Engineer: The target is a bacterial DUF6036 domain-containing protein: MKRSQLEHIIRAAGSIADDNELIVLGSASIFAQFPNIPEEFLLSIKADVFPKNKPHMSDIIDGCIGELSPFHESFGYYAHGISPETANNLPDGWDKRLIQIRNENTGGMTGLCLEIHDLIAGKYVSSREKDLQFARLIINHQMVNKTTMLERVEDLRVDAVLKGQIRQKIINDFERSTTEKI

The starting design is a 64-residue minibinder: QLSEEEKRALFERFAKIIYALTPPPETYTSGSPGTQKAIYQYLEEFRSLVDDDDFFDEFRRFIQ

Co-folded model of the target and the binder:
Amino acid sequence: MKRSQLEHIIRAAGSIADDNELIVLGSASIFAQFPNIPEEFLLSIKADVFPKNKPHMSDIIDGCIGELSPFHESFGYYAHGISPETANNLPDGWDKRLIQIRNENTGGMTGLCLEIHDLIAGKYVSSREKDLQFARLIINHQMVNKTTMLERVEDLRVDAVLKGQIRQKIINDFERSTTEKI
Amino acid sequence: QLSEEEKRALFERFAKIIYALTPPPETYTSGSPGTQKAIYQYLEEFRSLVDDDDFFDEFRRFIQ
Repeated sequence: MKRSQLEHIIRAAGSIADDNELIVLGSASIFAQFPNIPEEFLLSIKADVFPKNKPHMSDIIDGCIGELSPFHESFGYYAHGISPETANNLPDGWDKRLIQIRNENTGGMTGLCLEIHDLIAGKYVSSREKDLQFARLIINHQMVNKTTMLERVEDLRVDAVLKGQIRQKIINDFERSTTEKI
Repeated sequence: QLSEEEKRALFERFAKIIYALTPPPETYTSGSPGTQKAIYQYLEEFRSLVDDDDFFDEFRRFIQ
């Protein structure tokens, strides 16, 4: 996915929901901080979104421009309308660190995207292999720092056992990324 | 069969979709059909759902 495709999704979702503020979660949120991310980051063709002020409209977004919609078939990318509960696995304060996308391509709609450390913390909570591969790629490209990642882990709403496991995975992944490892 | 209220709700929804379809320049990917194909597909879907030629003609005039 390219940043301009996310901008198109923000405009379309905002129009359909009649909400000018779209929360963007998942890997597509990276485009707010890194607009020219290389293709090697294996980005999805979908953007996980919900309307901030009308979250109940996320199902309508999904039905109108979601997977297998005419929008998807014509453009090759789509919106995934999600519930606000998807954010329950993010560090406390994630909503205060959102980064805006708003321009002519969004039609004046505002995409409110996850800050990169909050995004990566959420990937460790999900712990699917594709999510951990993405997190390691971001670490290997030095797009996050270890101190901030460990601080965000402490703000996760998970039990102490899982939090400890996540902390250790992050430490190990930073160690693996050093130039001393061939 | 849709009620008149349901037809109006679909009218508003599909109008919003159609107006949002113009992509930014450079979003076009190899193999993507583009805006015109998407417009035709949504128009065909709208026509099928409302099953009312006069209402469909009203919609076409609205979105022109």

Where do they meet?

Analyst: On a mostly helical surface. Binder helix 1 lies against target H8, R11, A12, S15, I16, I60 and C64, and its L21 reaches target F71 and F75. Helix 2 covers target P70, F71, S74 and F75. Every structure and every verdict on binding here is computed, not measured.

Engineer: What do E26Q, Y28W and A38K do?

Analyst: The variant ranks far worse, with no reliable placement on the target. Loop residues 26 and 28 start with little or no contact, whereas A38 in helix 2 sits against target F75. A long, charged lysine may not fit there.

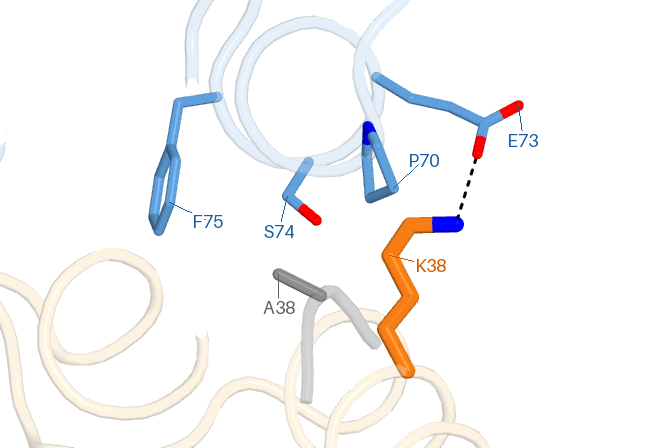
A38K beside target P70, E73, S74 and F75, with the old side chain gray, the new one orange and target residues blue. Only one of the repeated predictions is pictured each time, with dashes for its possible hydrogen bonds; the text goes by what most predictions agree on, which may be fewer bonds.

Engineer: And A20I, L21M, T22S and S32M?

Analyst: Predicted affinity is much lower, and the binding mode is uncertain. In the starting design, binder residues 20 to 22, where helix 1 ends, make backbone hydrogen bonds to target H8 and R11. A branched isoleucine could crowd that close approach.

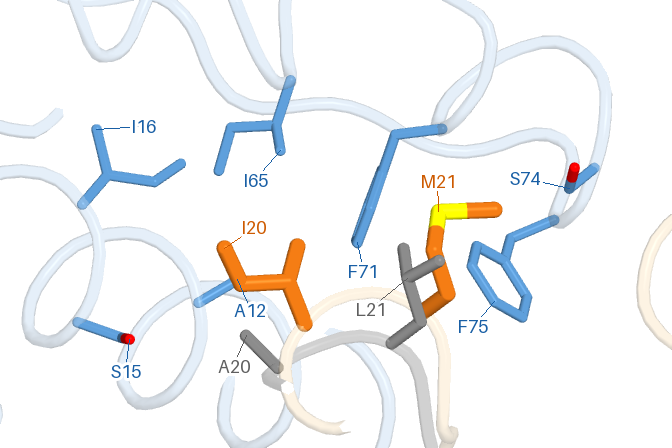
A20I and L21M near target A12, S15, F71 and F75.

Engineer: What about L21M with P24A, S32K and G34L?

Analyst: This is also a far poorer predicted binder, without a dependable pose. It alters both L21, which lies on target F71 and F75, and the loop proline resting on target H8 and N105. More flexible replacements might loosen these fits.

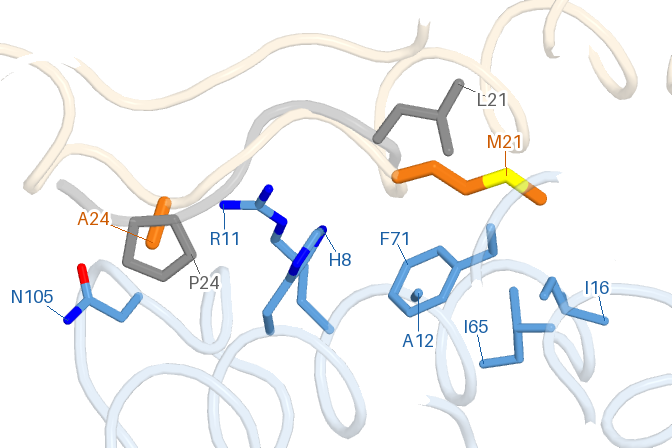
L21M and P24A with target H8, R11, F71 and N105.

Engineer: How does the step with A20G, P25G and K37R fare?

Analyst: It ranks far better and becomes the incumbent, the design that further substitutions build on. Position 20 loses its packing on target A12 and its bond to R11 but keeps the backbone bond to H8. The binder shifts: K16 gains a salt bridge to target D18 and Y19 engages target R11, while R13 and I17 leave target C64. Removing a methyl may let helix 1 resettle. Positions 25 and 37 have little or no contact, though either could contribute.

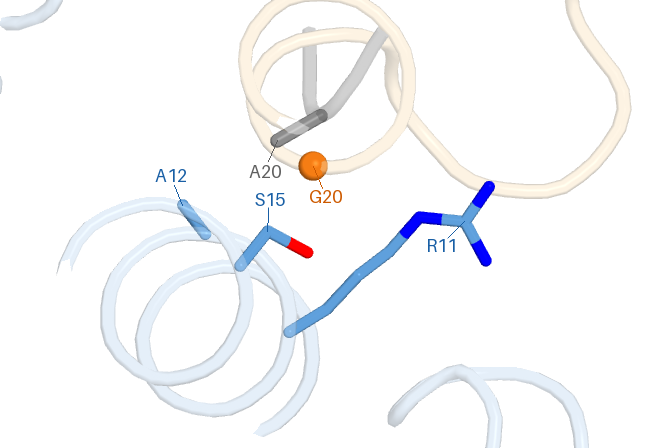
A20G beside target R11, A12 and S15.

Engineer: What follows from K16A and P24G?

Analyst: The pair is computed to be strongly unfavorable. Alanine cannot bridge to target D18, and glycine gives up the proline's packing on target H8, R11 and N105. Binder G20 also loses its bond to H8, perhaps because the adjoining loop slackens. Contacts with target C64 return without making up the difference.

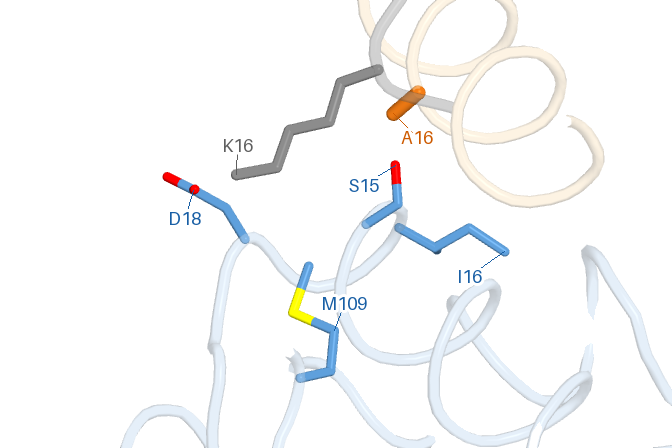
K16A near target S15, I16 and D18.

Engineer: And L21Y, G34Y and Y42F?

Analyst: The design is predicted to bind far more weakly, and no trustworthy complex emerges. In the incumbent, L21 meets target F71 and the G34 backbone bonds to target S74, so tyrosines may crowd both spots. Phenylalanine at 42 lacks the hydroxyl that bonds to the backbone of target C64.

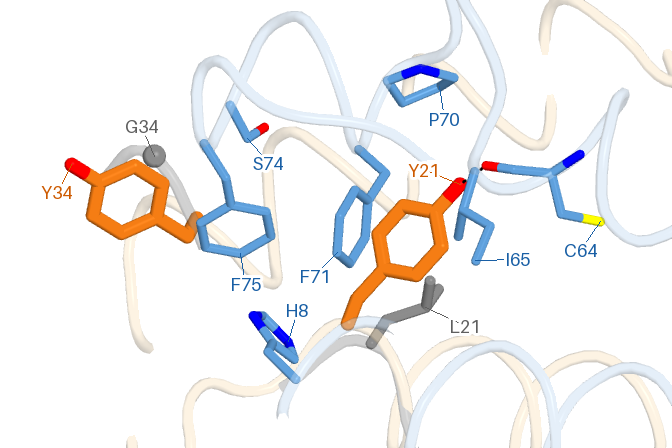
L21Y and G34Y among target H8, F71, S74 and F75.

Engineer: How about K16Y, Y19Q, L21Y and A38L?

Analyst: They rank much worse, leaving the pose unresolved. The charge facing target D18 disappears, as does the ring lying on target R11. Larger side chains at 21 and 38 may also overfill the space beside target F71 and F75.

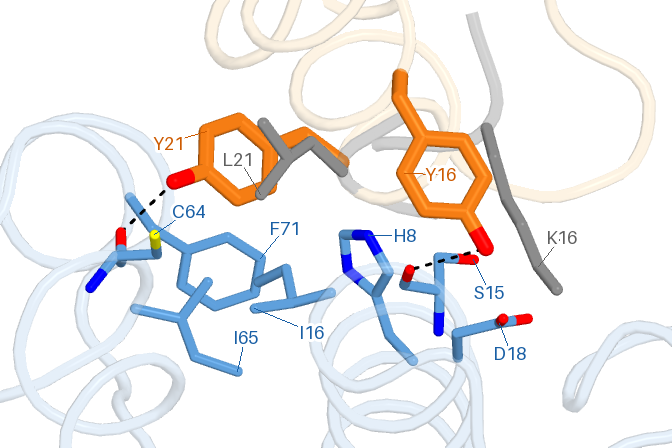
L21Y and K16Y with target H8, S15, D18 and F71.

Engineer: What of P24S, G34L, T35D and Y42L?

Analyst: Predicted affinity is far lower, and the new contacts cannot be read reliably. Leucine cannot reproduce the hydrogen bond from binder Y42 to target C64. Binder T35 rests on target F75, a nonpolar neighbor that probably suits aspartate poorly.

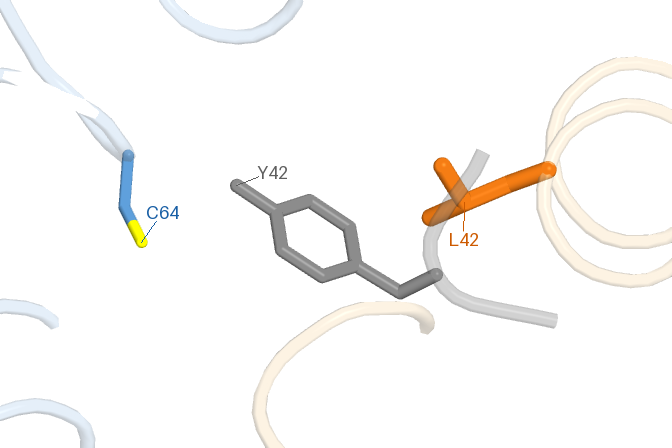
Y42L beside target C64, with the variant laid onto the incumbent's pose.

Engineer: What happens with Y19K and G34E?

Analyst: This is a better predicted binder and the new incumbent. E34 in helix 2 lies against target S74 and F75, while K19 gives up the tyrosine's hold on target R11 and only grazes S15. Binder R13 and I17 regain target C64, although the salt bridge from K16 to target D18 goes. The added packing may outweigh the lost polar contacts, but neither substitution can be credited alone.

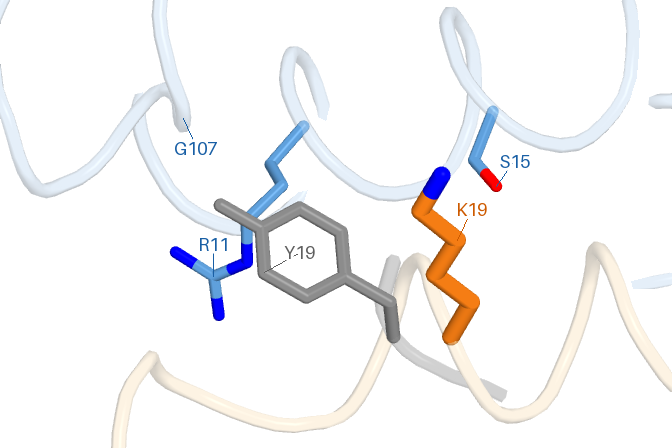
Y19K near target R11, S15 and G107.

Engineer: And R13A, L21Q, E34S and R37H?

Analyst: That step ranks far worse. A13 no longer reaches target I60 and C64, and binder Q41 loses its hydrogen bond to target S74. The other replacements stay in contact, but Q21 puts a polar amide against target F71 and F75, where shedding its water is probably costly.

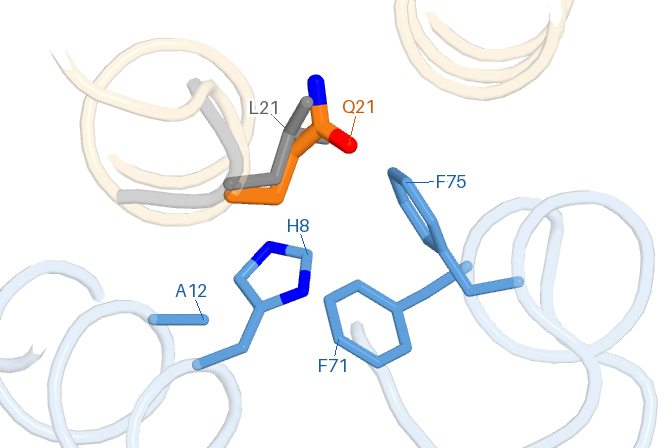
L21Q among target H8, A12, F71 and F75.

Engineer: How do R13L, K16R, S32D and E34D compare?

Analyst: Predicted affinity is about the same, so the incumbent stays. L13 covers target I60 and C64 as arginine does, suggesting that this contact needs hydrocarbon more than charge. R16 extends to target I16 and D18, D34 keeps target F75 but loses S74, and position 32 stays off the interface.

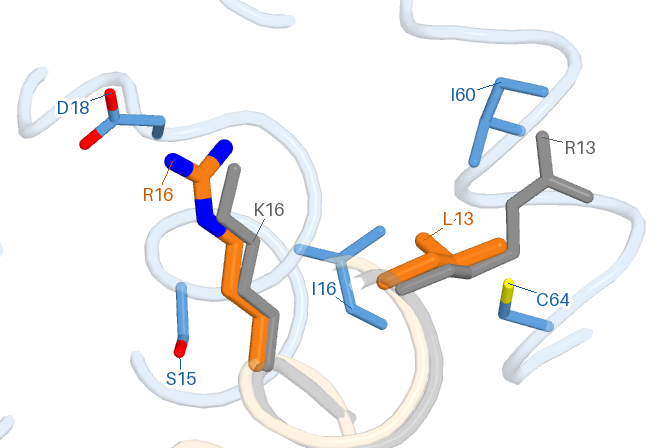
K16R and R13L with target S15, I16, D18, I60 and C64.

Engineer: What about F14Y, K16R, Q41L and F55L?

Analyst: The variant is predicted to bind more tightly and takes over as incumbent. R16 spreads across target S15, I16 and D18, adding a hydrogen bond to the S15 backbone and a salt bridge to D18. L41 stays on target P70, a natural nonpolar partner, without the bond to S74. Positions 14 and 55 make no lasting target contact. Arginine plausibly helps, but it also appears in the previous, neutral step, so its companions may matter.

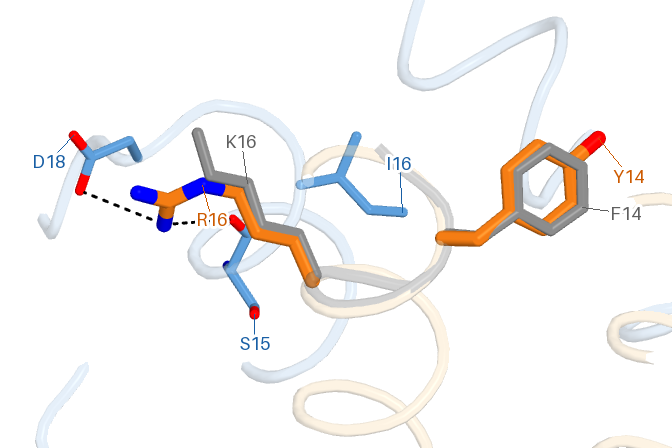
K16R and F14Y, shown with target S15, I16 and D18.

Engineer: And E34A, R37K and L49I?

Analyst: They rank about level and are not kept. A34 retains target F75 but loses S74, while K37 settles against target E73 and S74, and binder L41 also reaches E73. Position 49 stays clear of the target. Small gains and losses may cancel.

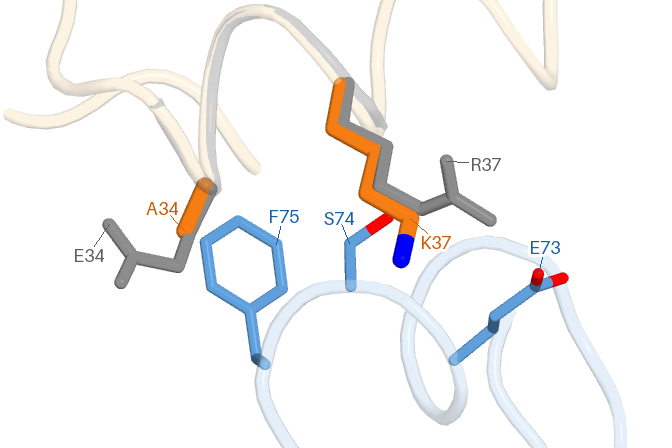
R37K and E34A beside target E73, S74 and F75.

Engineer: What do R13L, E34D, E45Q and D52S give?

Analyst: The step is computed to be roughly neutral, and the incumbent stands. L13 and D34 preserve their predecessors' packing. Q45 leans on target P70, position 52 remains out of contact, and the R16 side chain loses its bond to the backbone of target S15.

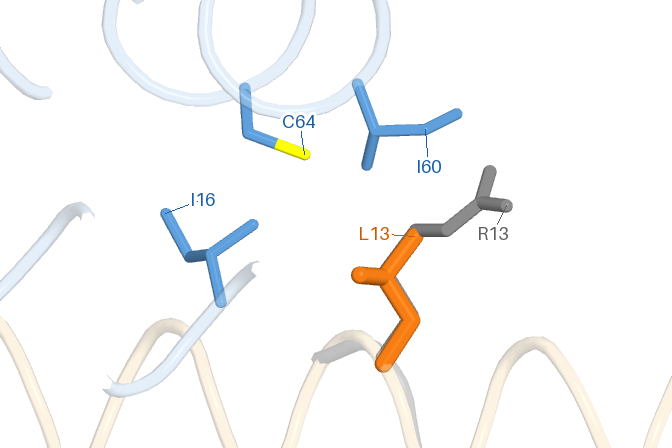
R13L near target I16, I60 and C64.

Engineer: How about R13Y, K19I, L41P and E45M?

Analyst: That makes a much poorer predicted binder. Y13 still covers target I60 and C64, I19 gains a backbone bond to target R11, and M45 has no stable contact. P41 still touches target P70, but proline may distort helix 2, consistent with neighboring Y42 losing its bond to the target F71 backbone. Binder R16 also loses part of its hold on target S15 and I16.

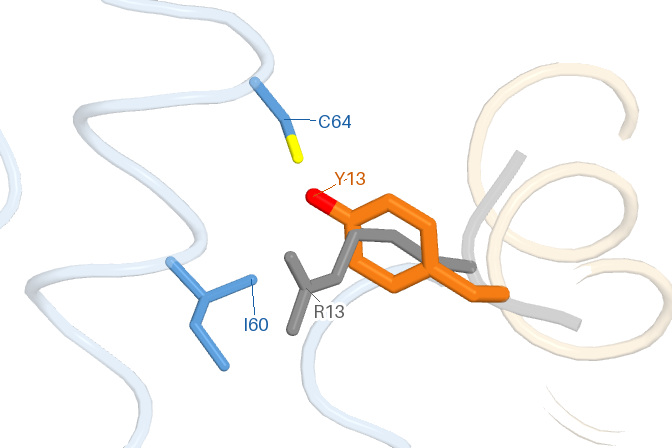
R13Y beside target I60 and C64.

Engineer: And R16F, G20A, E34Q and L41F?

Analyst: They are computed to be highly unfavorable, with no credible pose. Phenylalanine cannot supply arginine's salt bridge or side-chain hydrogen bond, and alanine restores a methyl where the binder backbone approaches target R11. Either could hurt, as could extra bulk against target P70.

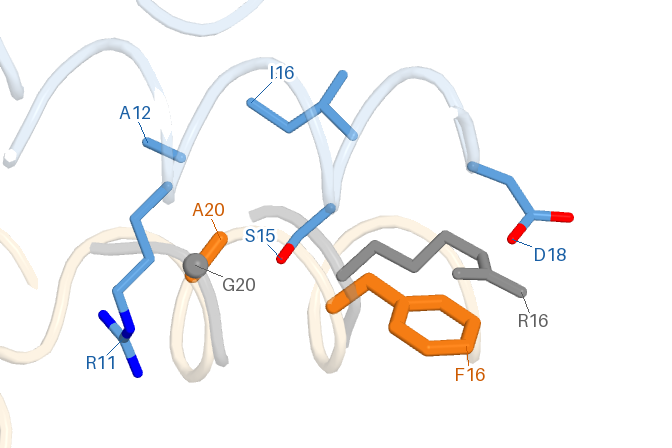
R16F and G20A near target R11, A12, S15 and D18.

Engineer: Which design comes out best overall?

Analyst: The one carrying F14Y, K16R, Y19K, A20G, P25G, G34E, K37R, Q41L and F55L: QLSEEEKRALFERYARIIKGLTPPGETYTSGSPETQRAIYLYLEEFRSLVDDDDLFDEFRRFIQ

It ranks far better than the start, and its interface is modelled with confidence.

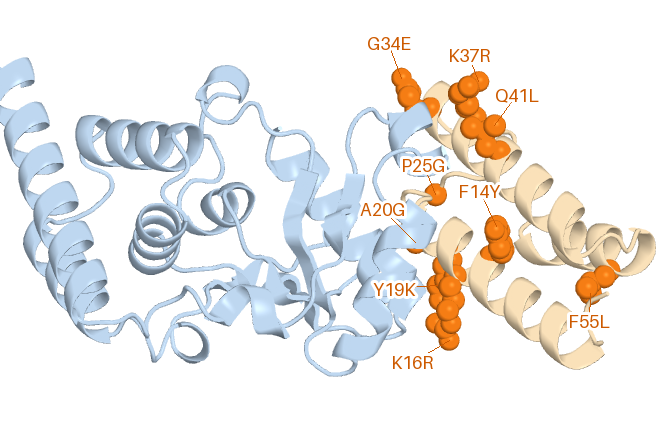
The final complex, target pale blue and binder pale orange, with side chains that differ from the start as orange spheres.

Engineer: What does this target want from a binder?

Analyst: Substitutions always come in groups here, so individual preferences are inferred. On binder helix 1, the predictions favor arginine or leucine at 13 for target I60 and C64, arginine at 16 for target S15 and D18, and isoleucine at 17 for target I16 and C64. They favor glycine at 20 and leucine at 21 against target F71, with the backbone of residues 20 to 22 bonding to target H8 and R11.

On helix 2, they favor a small alanine at 38 against target F75, leucine at 41 on target P70, and tyrosine at 42, whose hydroxyl reaches the target backbone at C64 and F71. Position 34 accepts glutamate, aspartate or alanine. The predictions argue against bulk at 20 or 38, leucine or tyrosine at 34, and proline within helix 2, and every variant replacing binder L21, P24 or Y42 ranks far worse.